# Mutating a nanobody against a ketosteroid isomerase-like protein

The target, a ketosteroid isomerase-like protein from Nocardioidaceae: MSSVTLTRYYAAVDAGDLDGAMALLAPDVRSAILLPGRAVRGEDRQALRDYLTGRGDVVRRHVPLRQTTDGDLEFVYGKVVEDEGTTTGYFLASVRIDEAGLIAAYQVAFDTELSLLPDA

The starting nanobody: EVQLVESGGGVVQPGGSLRLSCAASGFDIYFFGMSWVRQAPGKGPEWVSRIDDLKGKTYYADSVKGRFTISRDNSKNTLYLQMNSLRPEDTALYYCARWSRRLREFDSSSQGTLVTVSS

In silico complex, binder last:
């Protein structure tokens, strides 16, 4: 299975286990979250915790569709589904894994409209 | 804890303007639909305006269209209502409310700020 660390991060996030999600991040993880009309950037774990807390109580799942690993980089292309199984958008997430096995850099781009895959 | 705190109400003459603010805490306003609702004395709540989550498309009740403008500043986590060309019938308690897609209802609202339009 490729992209093991990134997939574990999303599993913890989706389960509401924020402490478990933070444990997969380097303390000084740098992040860029590129959303429709907005970019959210961070310089530590707290920035990502704040972002996740700000999304509210919606039940959300990150569904991997394609994934690969190249050296210390992990990539996931996927979709986000909410509550009743409604797809709300598609994302490409990329992370760099440091020597301690932690996410040191996190970048994601999210789009509400375009799926790269025919049946996604 | 989710909180919405509004300000900017007051007394103004017909034709005047006011700007209402609604400061949000406990959540990121970017991810939620937000509305202004008003309640005139002795009447039920009336929806005034909405701004959607994400890109923030705006919608207005016919009674205020062209006179009121809803907006938000995501960096300040704050919702606004610019009210121009005010009329006596705009007199009401105005409050902001957060829409929950999961519950399909407003799940949080502010206490309200009084706007009085009179000579």
């Amino acid at each position: 299975m490729s992209s093991v660390t990134l997939t574990r991060y999303y599993a913890a996030v989706d389960a509401g286990d924020l402490d478990g999600a933070m444990a997969l991040l380097a303390p000084d993880v740098r992040s860029a979250i590129l959303l429709p009309g907005r970019a959210v950037r961070g310089e530590d774990r707290q920035a990502l915790r704040d972002y996740l807390t700000g999304r509210g109580d919606v039940v959300r799942r990150h569904v991997p569709l394609r994934q690969t690993t190249d050296g210390d980089l992990e990539f996931v292309y996927g979709k986000v589904v909410e509550d009743e199984g409604t797809t709300t958008g598609y994302f490409l997430a990329s992370v760099r894994i440091d020597e301690a096995g932690l996410i040191a850099a996190y970048q994601v781009a999210f789009d509400t409209e375009l799926s790269l895959l025919p049946d996604a | 804890e989710v909180q919405l705190v509004e300000s900017g109400g007051g007394v103004v003459q017909p034709g005047g303007s006011l700007r209402l603010s609604c400061a949000a805490s406990g959540f990121d306003i970017y991810f939620f639909g937000m509305s202004w609702v008003r309640q005139a004395p002795g009447k039920g709540p009336e929806w005034v305006s909405r701004i959607d989550d994400l890109k923030g498309k705006t919608y207005y009740a016919d009674s205020v269209k062209g006179r009121f403008t809803i907006s938000r500043d995501n960096s300040k986590n704050t919702l606004y209502l610019q009210m121009n060309s005010l009329r006596p019938e705009d007199t009401a308690l105005y409050y902001c409310a957060r829409w929950s897609r999961r519950l399909r209802e407003f799940d949080s609202s502010s206490q309200g700020t009084l706007v009085t339009v009179s000579s």

The site on the target includes helix residues D50, Y51, G54 and R55; strand residues L35, R38, V40, R60, E82, T88 and F110; and loop residues P36, G37, G56, D57, V58, D83, T112 and E113.

All structures and outcomes here come from computation, and none has been measured. Residues are numbered sequentially along each chain, not by an antibody scheme. CDR1, CDR2 and CDR3 are the binder's variable loops.

## Trial 1: F32→H

Q: The starting design has no reliable placement on the target, so its contacts are unknown. What happens when its F32, in CDR1, becomes the smaller, more polar histidine?

A: The mutant is expected to be a weaker binder than the start. It cannot be placed reliably either, so no contact explains the result.

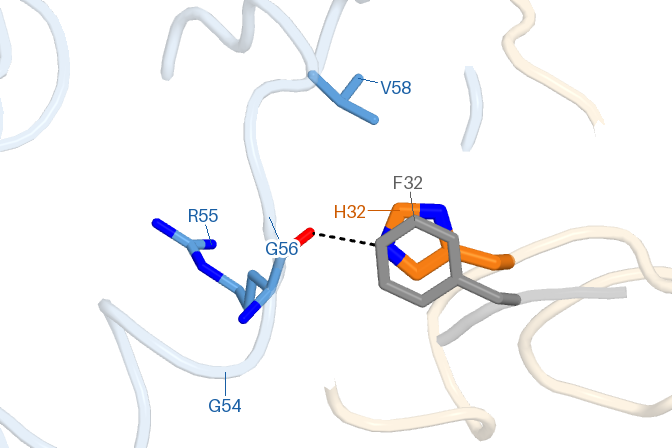
F32→H near target G54, R55, G56 and V58, with the old side chain gray, the new one orange and target residues blue. These views use one predicted model apiece and draw its polar contacts as dashes; the discussion ignores those that don't recur across predictions.

## Trial 2: Y30→K/R101→K

Q: Lysines replace an aromatic residue in CDR1 and an arginine in CDR3, neither with known partners. How does this compare with the start?

A: A weaker binder is expected. The binding position remains uncertain, and the effects of the two mutations cannot be separated.

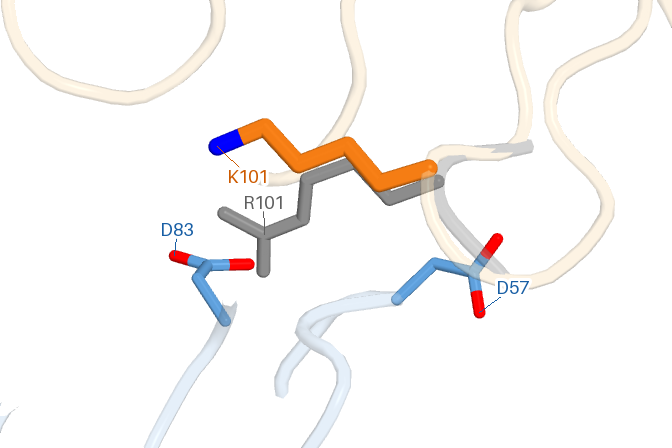
R101→K near target D57 and D83, with the old binder superimposed on the new pose.

## Trial 3: K55→F

Q: What if the starting design exchanges flexible, positive K55 in CDR2 for a hydrophobic ring?

A: This design is expected to be a weaker binder. Without a dependable model of the complex, the cause stays open.

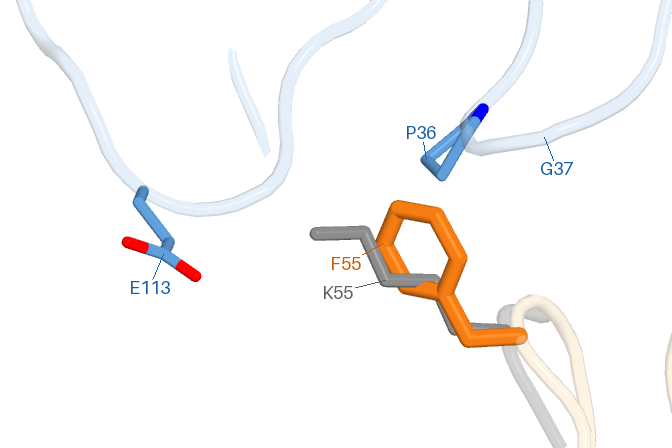
K55→F with target P36, G37 and E113.

## Trial 4: R102→N

Q: Binder R102, in CDR3, is long and positively charged. How does a short, neutral asparagine fare in its place?

A: The result is expected to be a weaker binder than the start. Lost charge or reach could matter, but the placement is too uncertain to tell.

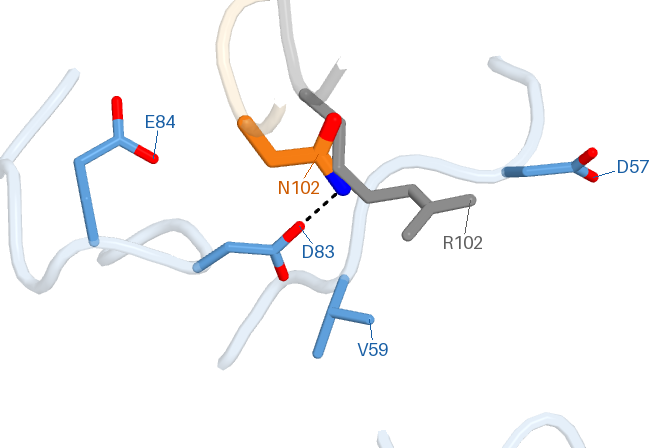
R102→N with target D57, V59, D83 and E84.

## Trial 5: R102→E

Q: What does reversing the charge at the same binder position do?

A: Glutamate is also expected to give a weaker binder. Together with trial 4, this suggests that arginine is useful here, although neither model establishes a partner for it.

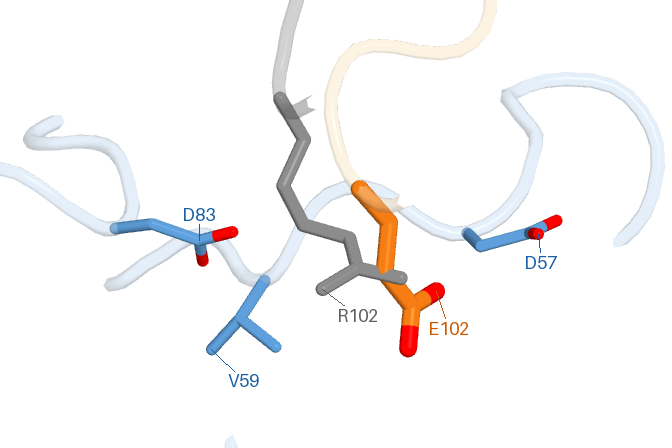
R102→E with target D57, V59 and D83.

## Trial 6: F31→Q/R102→Y

Q: CDR1 trades a ring for a polar amide, while CDR3 trades an arginine for a ring. What is the net effect on the starting design?

A: It is expected to become a weaker binder. No trustworthy contacts emerge, and either mutation could be responsible.

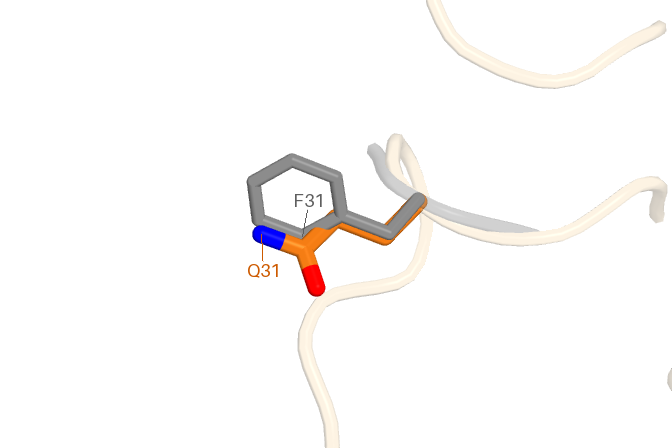
F31→Q, with the old binder superimposed on the new pose and no target residue near enough to draw.

## Trial 7: D28→G

Q: Glycine removes the acidic side chain of D28 and gives the CDR1 backbone more freedom. How does this compare with the start?

A: The expectation is a weaker binder. Extra loop flexibility may be a cost, but there is no settled interface against which to check that idea.

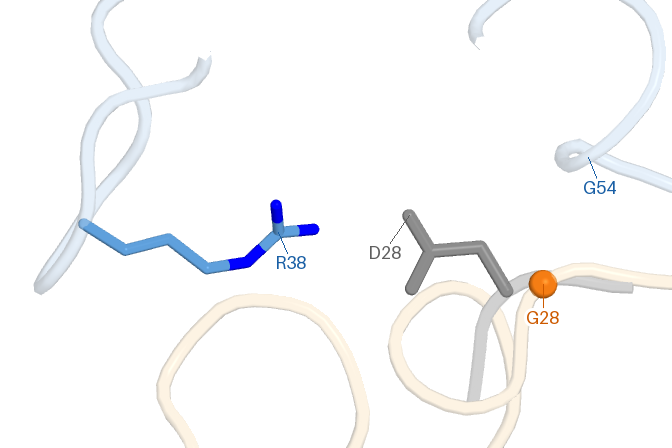
D28→G with target R38 and G54.

## Trial 8: R104→E

Q: Binder R104 lies further along CDR3, with no known partner. What follows from making it negative?

A: This mutant is expected to be a weaker binder, for reasons its uncertain placement does not reveal. The start remains the best design so far.

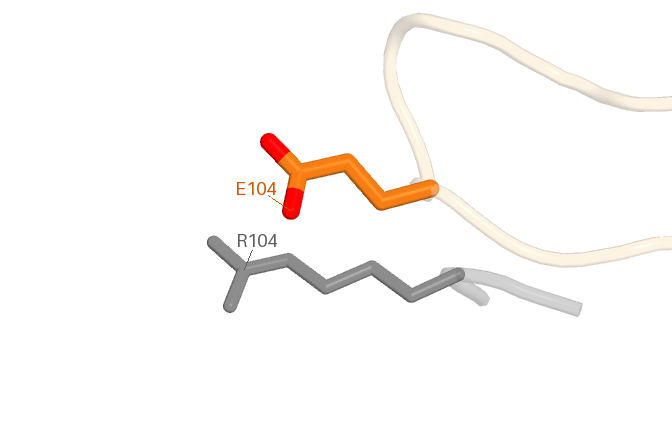
R104→E, with the old binder superimposed on the new pose and no target residue within drawing range.

## Trial 9: D28→F/D53→R

Q: Two binder aspartates without known partners are replaced, by phenylalanine in CDR1 and arginine in CDR2. How does this compare with the start?

A: It is expected to be a stronger binder and becomes the best design so far. The model now shows a defined interface. Binder F28 rests against target R38, V40, Y51 and G54, and forms a backbone-to-backbone hydrogen bond with G54. Binder R53 makes a salt bridge to target E82, although it also lies near the target's positive R60.

The ring probably provides a hydrophobic anchor, while arginine complements a glutamate that aspartate would repel. Neither mutation can be credited alone.

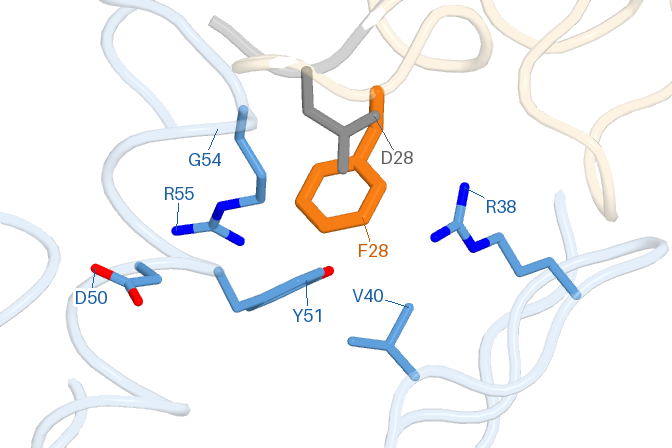
D28→F with target R38, V40, D50, Y51, G54 and R55.

## Trial 10: F32→H/R102→D

Q: In the best design so far, F32 lies against target R55 and G56, and R102 touches target D57 and forms a salt bridge with it. What do histidine and aspartate do here?

A: They are expected to make a weaker binder and are not kept. Binder H32 hydrogen-bonds to the backbone of target G54, while binder F28 loses its own bond to that residue. Binder D102 still touches target D57, but now acid faces acid. Both the repulsion and the lost backbone bond plausibly contribute.

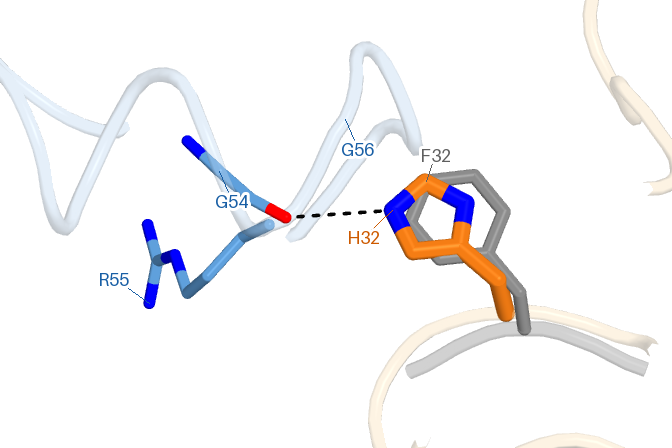
F32→H with target G54, R55 and G56.

## Trial 11: Y30→H

Q: Binder Y30 sits against target P36 and F110. How does histidine's smaller ring compare?

A: A weaker binder is expected, so tyrosine stays. Binder H30 only grazes target L35 and R38, and its neighbour F31 loses contact with target L35. This nonpolar patch seems to need a larger, more hydrophobic ring than histidine offers.

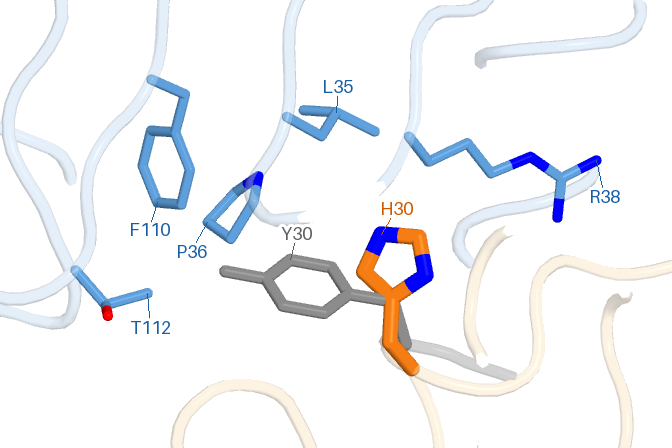
Y30→H with target L35, P36, R38, F110 and T112.

## Trial 12: F32→I/R104→K

Q: Binder F32 contacts target R55 and G56, whereas binder R104 has no persistent partner on the target. What happens with a branched isoleucine at 32 and a different positive residue at 104?

A: The design is expected to be a stronger binder, and both mutations carry forward. Binder I32 only brushes target R55 and G56, and K104 likewise finds no lasting partner. The contacts do not explain the gain, but they suggest that close packing at binder position 32 is dispensable.

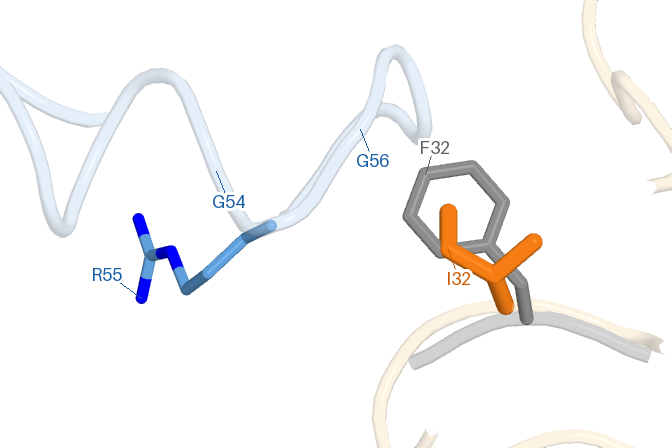
F32→I with target G54, R55 and G56.

## Trial 13: F28→L/L54→N

Q: Binder F28 spans target R38, V40, Y51 and G54, and L54 in CDR2 touches target T88. What comes of a smaller hydrophobic residue at 28 and a polar one at 54?

A: The pair is expected to yield a weaker binder and is dropped. Binder L28 retains the backbone bond to target G54 but packs only against Y51. Binder N54 still touches target T88 and adds a hydrogen bond to E82. Elsewhere, binder R53 gains a salt bridge to target D83, while binder R102 loses its packing against target D57.

The new polar contacts may fail to repay the lost packing, since polar groups must give up bonds to water to form them.

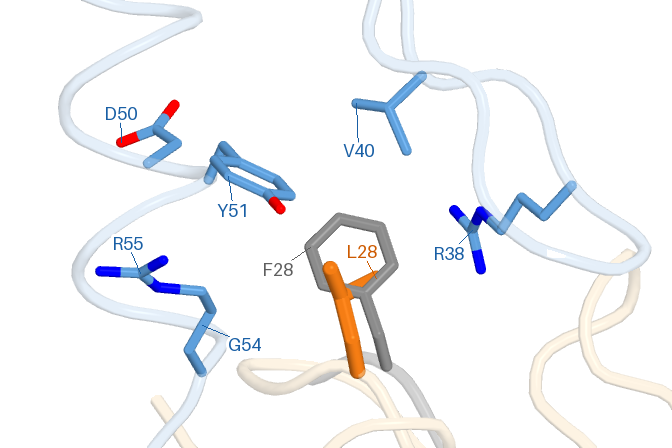
F28→L with target R38, V40, D50, Y51, G54 and R55.

## Trial 14: Y30→F

Q: Binder Y30 meets target P36 and F110. What is the effect of removing just its hydroxyl group?

A: The mutant is expected to be a stronger binder and is the new best design so far. Binder F30 keeps both partners and also reaches target L35 and T112, although binder R102 no longer packs against target D57. A fully nonpolar ring probably settles into this patch more easily, which also fits the result with polar histidine.

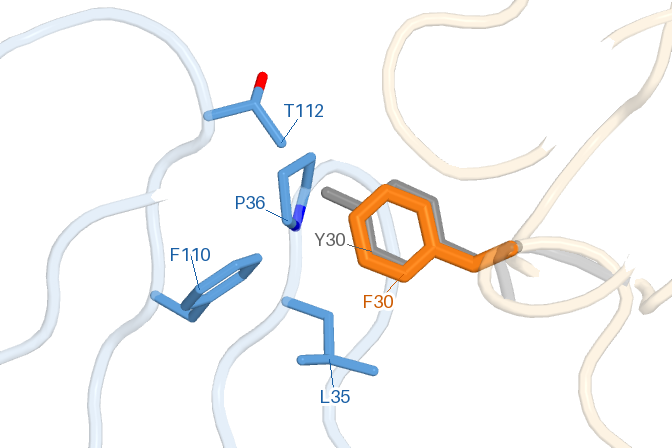
Y30→F with target L35, P36, F110 and T112.

## Trial 15: F31→D

Q: Binder F31 nestles against target L35, Y51 and R55. With target arginines nearby, how does an aspartate fare?

A: It is expected to make a much weaker binder, and F31 is retained. Binder D31 touches target R55 and G56, hydrogen-bonds to the G56 backbone and forms a salt bridge with R60, but also sits near the target's negative E82. The contacts with target L35 and Y51 vanish, as does binder F28's packing against target G54.

The salt bridge apparently cannot make up for lost hydrophobic contact and a nearby like charge.

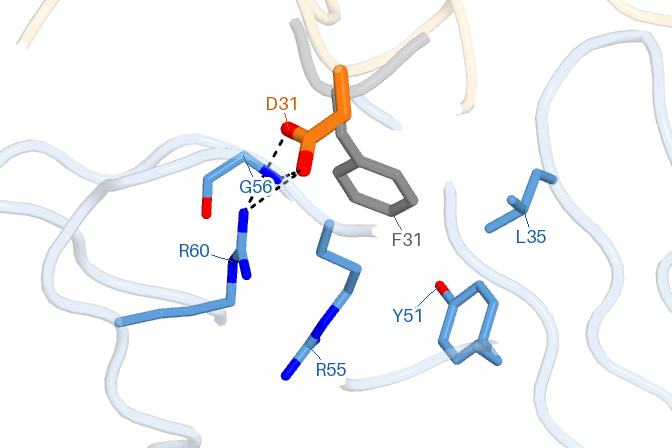
F31→D with target L35, Y51, R55, G56 and R60.

## Trial 16: R53→Q

Q: Binder R53 lies against target V58 and pairs with E82, but is close to the target's positive R60. What happens when neutral glutamine removes both the attraction and the repulsion?

A: A much weaker binder is expected, so arginine stays. Binder Q53 hydrogen-bonds to target E82, without the salt bridge or the V58 contact. Those interactions appear to be worth considerably more than relief from target R60.

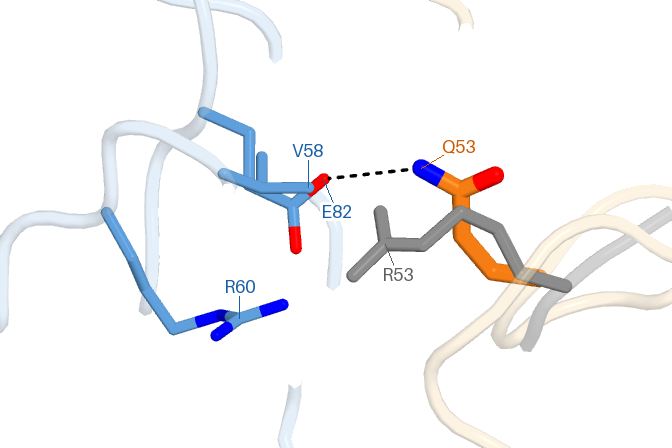
R53→Q with target V58, R60 and E82.

## Trial 17: R101→Q

Q: Binder R101 forms a salt bridge with target D83. What does the same arginine-to-glutamine exchange do here?

A: This design is expected to be a stronger binder and becomes the best design so far. Binder Q101 gives up the salt bridge and rests against target V58. Binder F27 now touches target G54, and binder S100 hydrogen-bonds to target D57. The shorter side chain may let CDR3 and CDR1 fit more closely, so a salt bridge's value seems to depend on its surroundings.

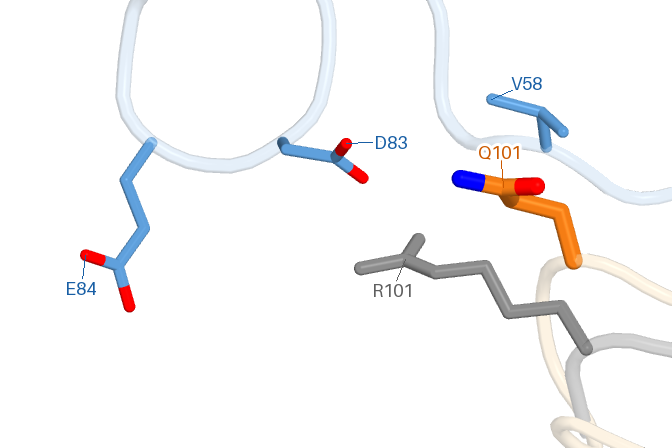
R101→Q with target V58, D83 and E84.

## Trial 18: K55→S

Q: Binder K55 lies along target T112 and E113. What if it is shortened to serine?

A: The mutant is expected to be a weaker binder and is set aside. Binder S55 makes no lasting contact with the target, probably because it is too short. Phenylalanine also lost ground here in the starting design, so lysine's flexibility or its charge near target E113 may matter as well as its size.

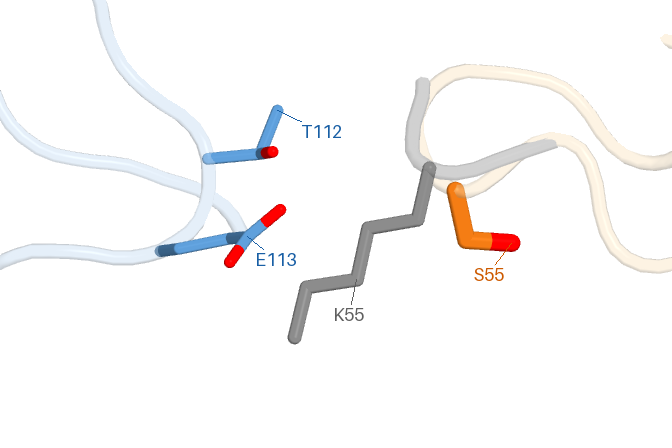
K55→S with target T112 and E113.

## Trial 19: F31→E/Q101→F

Q: Binder F31 contacts target L35, Y51 and R55, and binder Q101 contacts target V58. What results from an acid at 31 and a ring at 101?

A: The combination is expected to be a much weaker binder and is not kept. Binder E31 touches target Y51 and R55 and hydrogen-bonds to Y51, but misses L35. Binder F101 stays against target V58, and its backbone hydrogen-bonds to D57. Binder K55 gains contact with target T88, while binder F28 loses both its packing and its backbone bond with target G54.

The resemblance to trial 15 suggests that an acid at 31 unsettles CDR1, though a cost from F101 cannot be excluded.

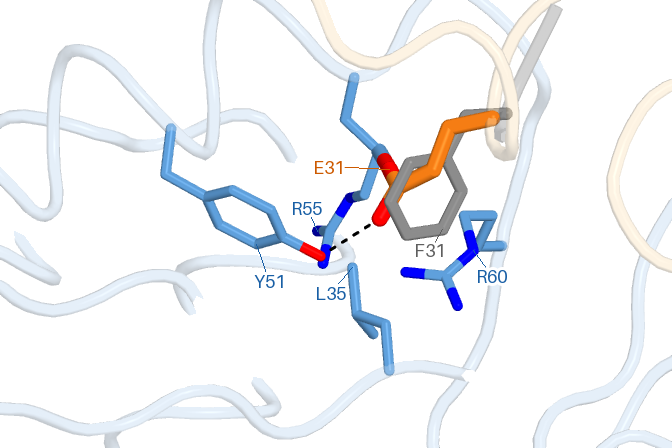
F31→E with target L35, Y51, R55 and R60.

## The final design

The best design overall comes from trial 17 and carries D28→F/Y30→F/F32→I/D53→R/R101→Q/R104→K. It is expected to be a much stronger binder than the start, with moderate confidence in its predicted interface.

Its sequence: EVQLVESGGGVVQPGGSLRLSCAASGFFIFFIGMSWVRQAPGKGPEWVSRIDRLKGKTYYADSVKGRFTISRDNSKNTLYLQMNSLRPEDTALYYCARWSQRLKEFDSSSQGTLVTVSS

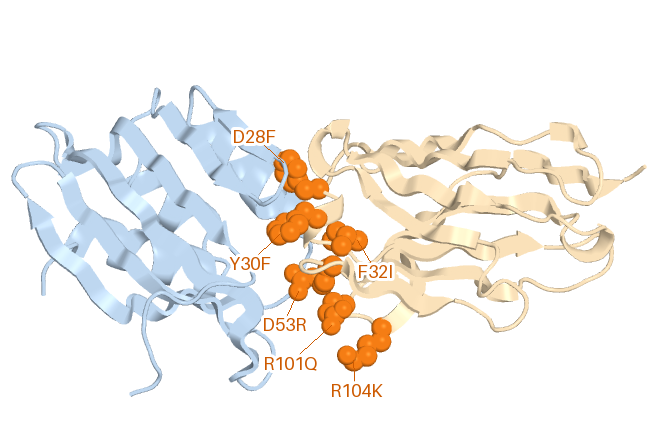
The whole final complex, with the target pale blue, the binder pale orange and side chains that differ from the start as orange spheres.

## What this target wants from a binder

The predictions favor a cluster of phenylalanines in CDR1. Binder F28 covers target R38, V40, Y51 and G54 and bonds to the G54 backbone. Binder F30 covers target L35, P36, F110 and T112, and binder F31 meets target L35, Y51 and R55. Position 32 accepts a non-aromatic isoleucine.

Around this cluster, they favor long, positive side chains at particular positions: binder R53 for target E82, binder R102 for target D57, and binder K55 beside target T112 and E113. At binder position 101, they prefer a neutral glutamine against target V58 to an arginine paired with D83.

Supporting contacts join binder F27 to target G54 and binder L54 to target T88. Binder N74, N77 and S100 hydrogen-bond to the target's P36 backbone, R38 and D57, respectively. No trial isolates these roles.

The predictions argue most strongly against an acid at binder position 31 or giving up arginine at 53. They also disfavor smaller side chains at 28, histidine at 30 or 32, serine or phenylalanine at 55, and neutral or acidic replacements at 102. In these models, extra polar bonds are a poor trade for the packing of binder F28, F30 and F31.